# Reading substitutions in a minibinder for a universal stress protein

The target is a universal stress protein from Bacillales.

Target sequence: MFRKILLPIDGSEHSKRAVDAAISICKGKNQCRITLLTIQHSLPLWIGEMAFAYAEVETKLEKECNDMLSPFKERIQAEGVVCQSLVIKSSSPAYEIYSIAKDHNFDLIVMGSRGLGKVSELWLGSVSHTVVQQAPCPVLVVK

Starting binder sequence: MKKIKYSSEDFEVEVYFEDGKYKIILYTENPLYNAPEGVEGEKGVRVYELEFDAEDDVEVYYDPEDNLIIIEFPKGITFFIPLRKEE

Here is the predicted structure of the unmutated complex.
Amino acid sequence: MFRKILLPIDGSEHSKRAVDAAISICKGKNQCRITLLTIQHSLPLWIGEMAFAYAEVETKLEKECNDMLSPFKERIQAEGVVCQSLVIKSSSPAYEIYSIAKDHNFDLIVMGSRGLGKVSELWLGSVSHTVVQQAPCPVLVVK
Amino acid sequence: MKKIKYSSEDFEVEVYFEDGKYKIILYTENPLYNAPEGVEGEKGVRVYELEFDAEDDVEVYYDPEDNLIIIEFPKGITFFIPLRKEE
């Protein structure tokens, strides 16, 4: 029985289907919970030096990430599943995903595929492929 | 009740589909999958239950390059089980 599910979300249709899969696994289960995760891309340092509105751009990106997560969190909570959300600033999405899973003892990662993968017969995007290779726990990839 | 079995030298996987659920039983000596200390469970056995709106057309693969068990479900769902060696 899974107890702690990490669910990386980027707003794609694959992410939406990943949410449905995570709900199906966790719904009606005692002590199963979902953590939504979105990785906000770090702005390059030269942008901050060249763009005097660097802090304003970062604030808008943070709001956009939170606005994207809110309906998913509401949908998961409506199914009676305990849910929290995280926004992490990083240029290394795959690293953050598998590091968070290790450091906080997640027992399942559920994530969307980027469509048809060229690296393996199983059609993985670059982030999902790296997460699968490095994860400390099973990974469910949803196309 | 259906059963699909995949065996290698280092692990064995059984996949059952019953009542709309997949039950996956992994047999492995990999310490990553031992039951936690003080918890009931067979050494080298891990059980996963997955509930999808899916049929029982399941394929099991092993990727030795990444040391992964790969279970491909219908409708574009794939379950990856890492078999990393203890460090």

Every structure and outcome here is a computed prediction, and no affinity has been measured.

## L68W/F80E

What does L68W/F80E do to the binder's strands? The predicted effect is strongly negative. Binder F80 lies among target L122, V132, V139 and V141, while L68 grazes V132. Afterwards, the complex cannot be modelled reliably. Burying a charge in this hydrophobic patch is probably costly, though the bulky tryptophan may share the blame.

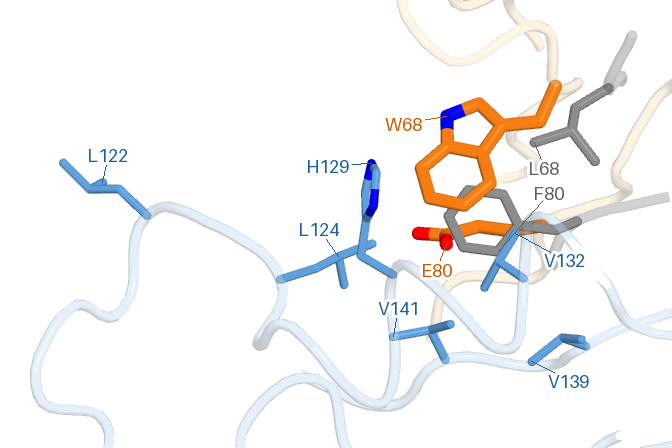
F80E and L68W near target L122, V132, V139 and V141, with old side chains gray, new ones orange and target residues blue. These views use one predicted model apiece and draw its polar contacts as dashes; the description keeps to bonds found in a majority of the models.

## K75D/F79W

How does K75D/F79W compare with the starting design? It is expected to hurt. Binder position 75 makes no lasting contact either way, and W79 covers target F2, P138 and L140 as F79 did. However, binder E51 loses its salt bridge to target K29, and binder F80 leaves target V139's side chain. The larger ring may shift the fit.

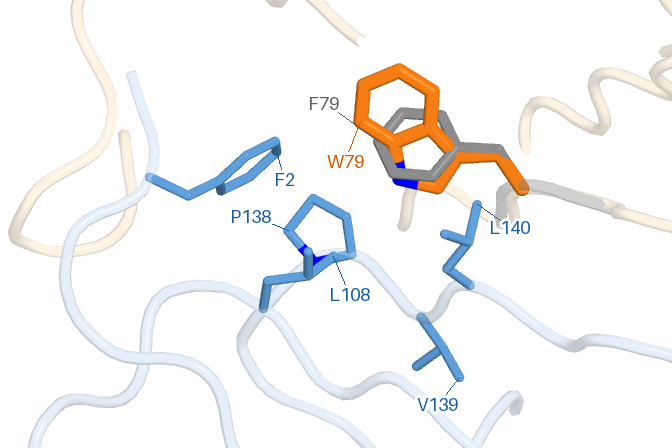
F79W beside target F2, P138 and L140.

## L50G/L68P/F79Y

What follows from L50G/L68P/F79Y? By the model, binding becomes much less likely, and no dependable pose emerges. Glycine removes the binder side chain that met target F2 and I25, proline removes a strand's backbone NH, and tyrosine adds a hydroxyl to a nonpolar contact. Any of these could be responsible.

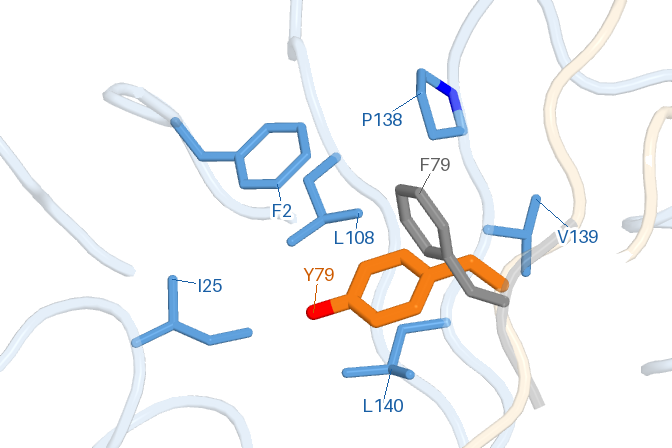
F79Y among target F2, I25, P138 and L140.

## G38P/E51D

What about G38P/E51D, in the binder's loops? The predicted effect is positive, and this design becomes the incumbent, the best so far. The shorter binder D51 keeps the salt bridge to target K29 and adds a hydrogen bond from its backbone to target S24.

Binder P38 has no steady contact, but nearby Y33 now reaches target P136, and N34 engages target A101 and N105. Proline may stiffen that loop favorably, although the two substitutions cannot be credited separately.

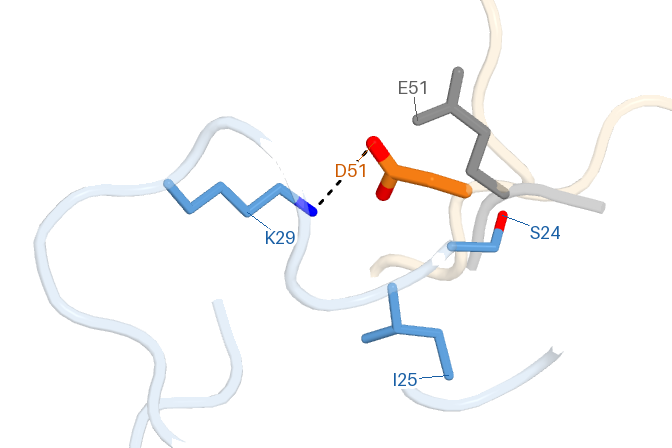
E51D beside target S24, I25 and K29.

## Y33W/L50H/D51E

How does the incumbent respond to Y33W/L50H/D51E? These are expected to hurt badly. Binder W33 keeps target P136 but loses K102. Binder H50 still meets target F2 and I25, with a more polar side chain. Restoring glutamate at 51 does not restore its original salt bridge, and the hydrogen bond to target S24 disappears too.

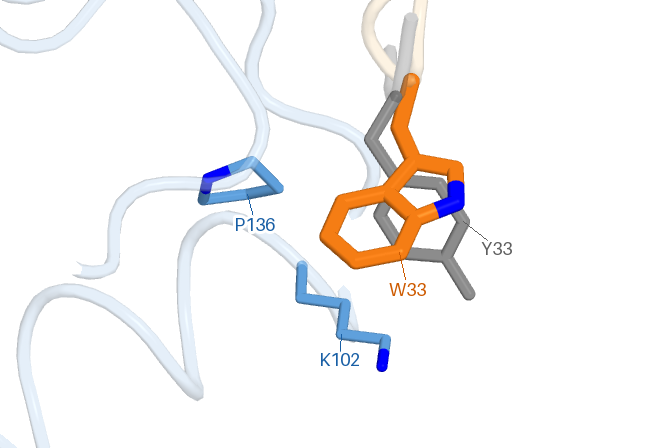
Y33W near target K102 and P136.

## L68T/T78L/E87Q

Does L68T/T78L/E87Q change the picture? The prediction hardly moves, so the incumbent stays. Binder T68 gives up target V132, while L78 gains target L122 and preserves the backbone hydrogen bond to V141. Binder D66 loses target Q133, and position 87 remains uninvolved. Gains and losses may cancel.

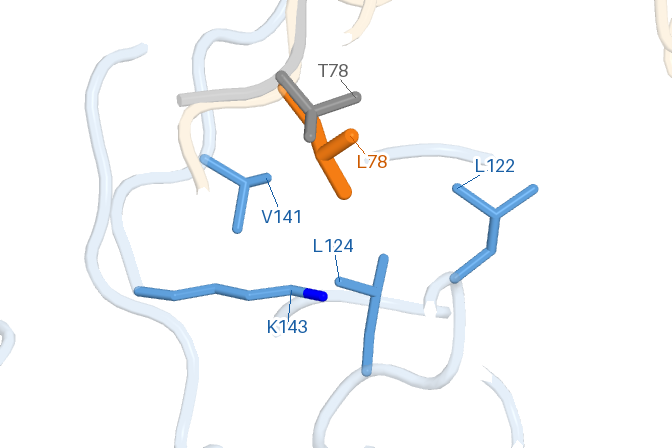
T78L near target L122, V141 and K143.

## E49I/D51L/F52M

Where does E49I/D51L/F52M leave the binder? It is less likely to bind, by the model. Binder L51 rests against target S24 but cannot form a salt bridge with K29, and M52 loses the contacts F52 made with target I25 and L140. Position 49 only brushes target F2 either way, so the other two substitutions are the likelier causes.

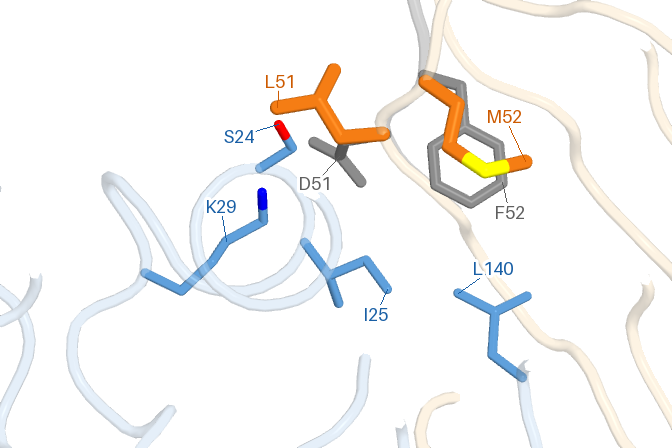
D51L and F52M near target S24, I25, K29 and L140.

## Y48H/G76K

What is the effect of Y48H/G76K? It is predicted to be strongly negative. Binder H48 retains target F2 but loses P138, and binder L50 slips off F2. Binder K76 keeps its backbone hydrogen bond to target K143 while lying against that lysine. Thinner hydrophobic cover and repulsion between like charges are both plausible explanations.

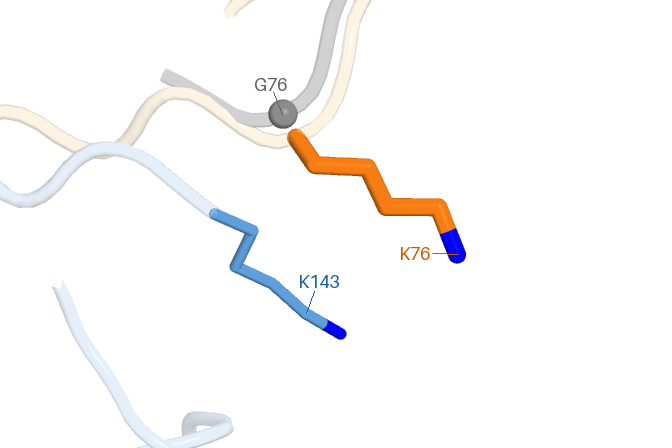
G76K beside target K143.

## E49Q/D51N

What happens when E49Q/D51N swaps two acids for amides? This is expected to hurt. Binder Q49 remains peripheral, and N51 hydrogen-bonds to the backbone of target S24 but has no salt bridge to K29. Together with the leucine variant, this suggests that the negative charge at 51 matters.

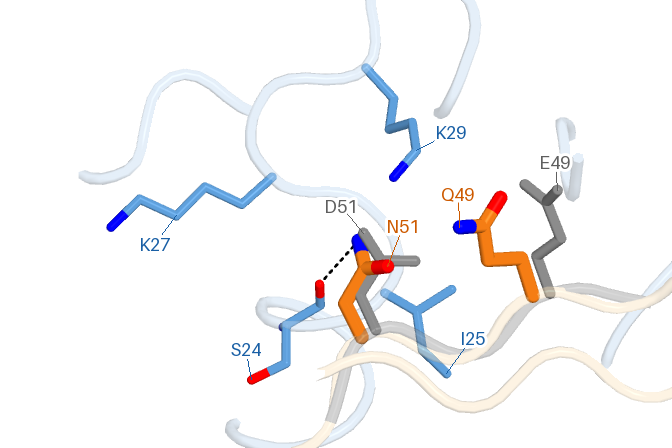
D51N and E49Q near target S24, K27 and K29.

## Y33E/D66N

How does Y33E/D66N fare? The predicted effect is negative. Binder Y33 leaned on target K102 and P136, whereas E33 only skims them and forms no salt bridge with the lysine. Binder N66 preserves the hydrogen bond to target Q133, which makes the lost ring the likelier cause here.

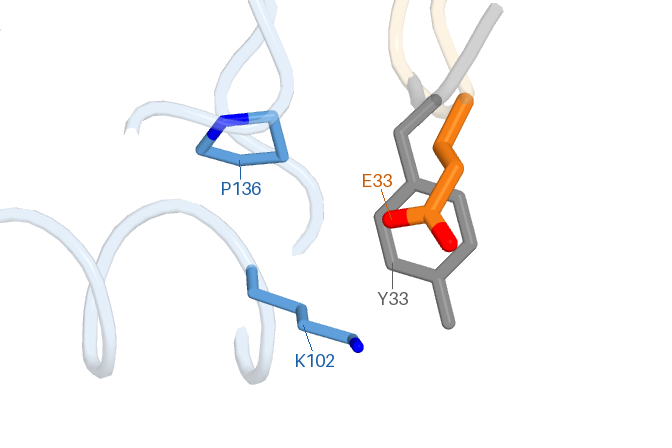
Y33E near target K102 and P136.

## Y33W/N34W/L50V

What comes of Y33W/N34W/L50V? The model makes binding less likely. Binder W34 trades asparagine's hydrogen bonds to the backbone of target A101 and F106 for contact with P136, C137 and P138. But binder W33 is left with glancing contacts, V50 no longer reaches target F2 or I25, and F52 loses target I25 and L140. These losses could mask any benefit at 34.

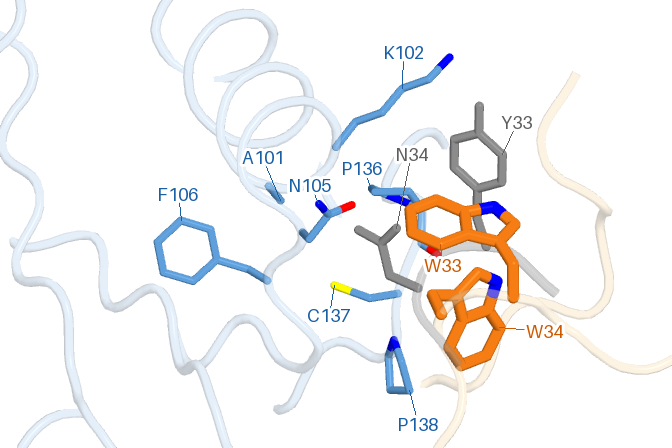
N34W and Y33W near target K102, N105, P136, C137 and P138.

## S8G/N34M/D66N

And S8G/N34M/D66N? This is expected to help, and the design becomes the incumbent. Binder M34 settles against target P136, C137 and P138, a nonpolar stretch suited to its flexible side chain. Binder A35 gains a backbone hydrogen bond to target P136, and both A35 and P36 meet target D107.

Binder position 8 stays out of contact, and N66 keeps the hydrogen bond to target Q133. The rearranged loop points to methionine, though no design isolates it.

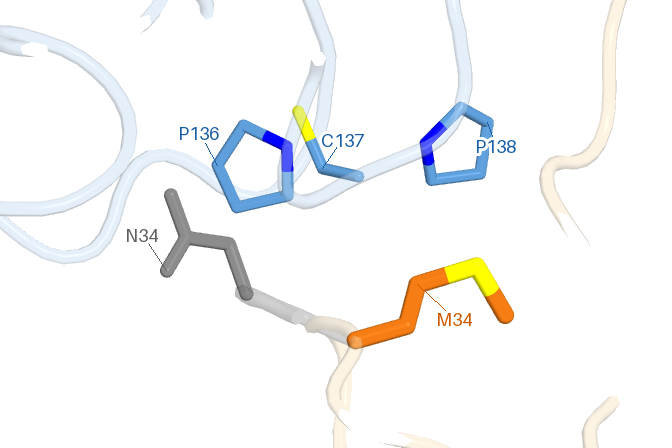
N34M beside target P136, C137 and P138, with the old binder laid onto the new pose.

## S7E/Y33E

What do the two glutamates of S7E/Y33E bring? Their predicted effect is negative. Binder position 7 has no steady contact before or after, and E33 loses target K102. Binder A35 also loses its hydrogen bond to target P136, and P36 leaves D107, suggesting a loosened loop.

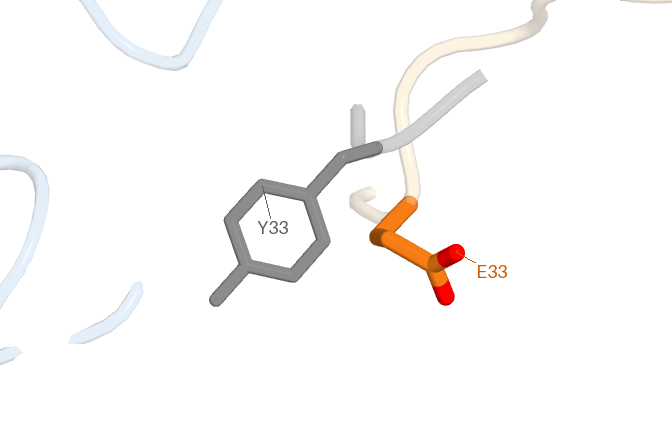
Y33E, with the old binder laid onto the new pose and no target residue close enough to draw.

## P82G/R84K

What does P82G/R84K do near the binder's C terminus? It is expected to hurt. Binder G82 loses proline's contact with target C137. Binder R84 hydrogen-bonded to the backbone of target Q133, Q134 and A135, while K84 only grazes A135 and P136. Lysine keeps the charge, but probably cannot span those carbonyls as arginine's broad guanidinium group does.

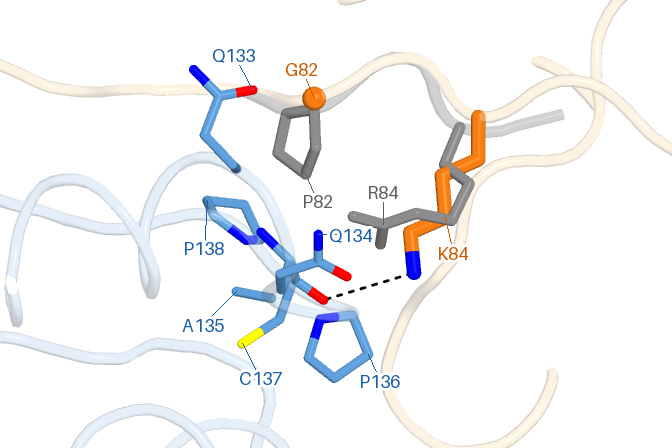
R84K and P82G along target Q133 to P138.

## Y33E/V47R

How does Y33E/V47R compare? The predicted effect is neutral, and the incumbent stands. Binder E33 loses target K102 and only skims P136, while position 47 brushes target M1 either way. Tyrosine at 33 therefore seems not to be essential, and the contacts do not explain why its loss is tolerated this time.

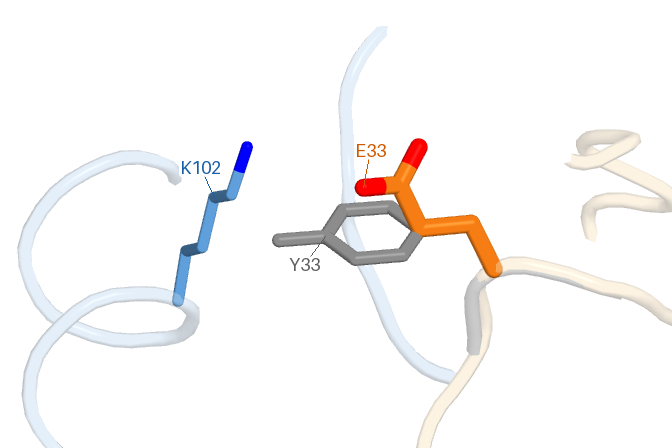
Y33E near target K102.

## L68V/T78A/F80M

What do the smaller side chains of L68V/T78A/F80M do? By the model, binding is about as likely as before, so nothing is carried forward. Binder V68 still meets target V132, and A78 and M80 keep their backbone hydrogen bonds to target V141 and V139. M80 covers V132 and V141 but gives up packing with L122 and V139. The patch apparently accepts a nonaromatic hydrophobe.

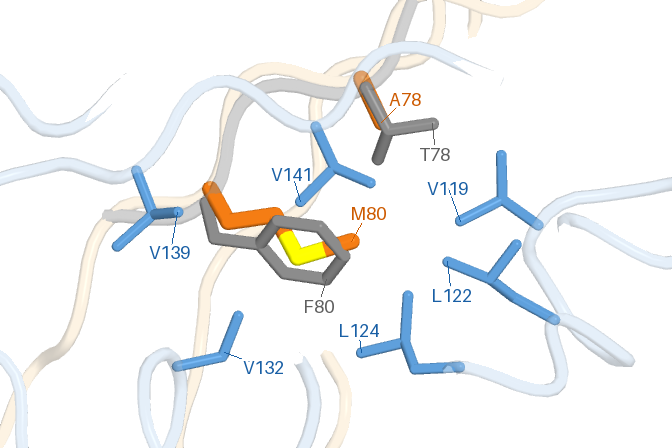
F80M and T78A near target L122, V132, V139 and V141.

## What the target asks of a binder

The best design carries S8G/N34M/G38P/E51D/D66N and is predicted to be much more likely to bind than the start, with a confidently modelled interface.

Final binder sequence: MKKIKYSGEDFEVEVYFEDGKYKIILYTENPLYMAPEPVEGEKGVRVYELDFDAEDDVEVYYDPENNLIIIEFPKGITFFIPLRKEE

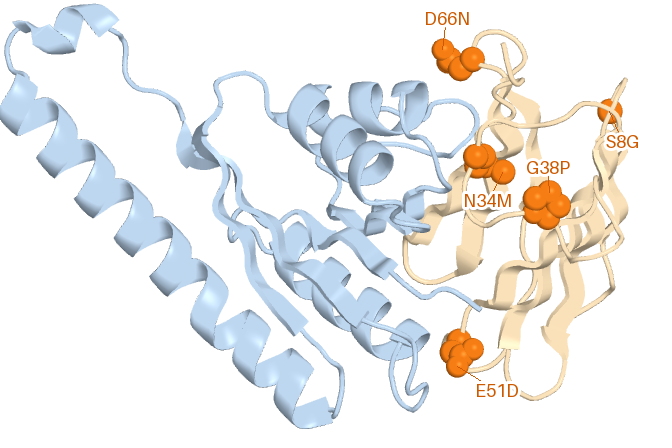
The final complex, with the target pale blue, the binder pale orange and side chains that differ from the start as orange spheres.

The predictions favor a binder that pairs with the target's terminal strand, using the backbones of binder positions 76, 78 and 80 to meet target K143, V141 and V139. Binder Y48, L50, F52, I77 and F79 supply hydrophobic cover for target F2, I25, P138, L140 and V142. Position 80 suits phenylalanine or methionine against target V132 and V141, while 78 tolerates varied side chains and 68 accepts valine or threonine.

Around this core, the predictions favor binder D51 facing target K29, R84 along the backbone of target Q133 to A135, and P82 against target C137. They also favor M34 against target P136 to P138, in a loop containing P38.

The substitutions to avoid, with the caveat that each came in combination, are those that neutralize binder position 51, shrink 50, shrink or add polarity to 48, alter the ring at 79, put a charge at 76 or 80, place tryptophan or proline at 68, or replace P82 and R84.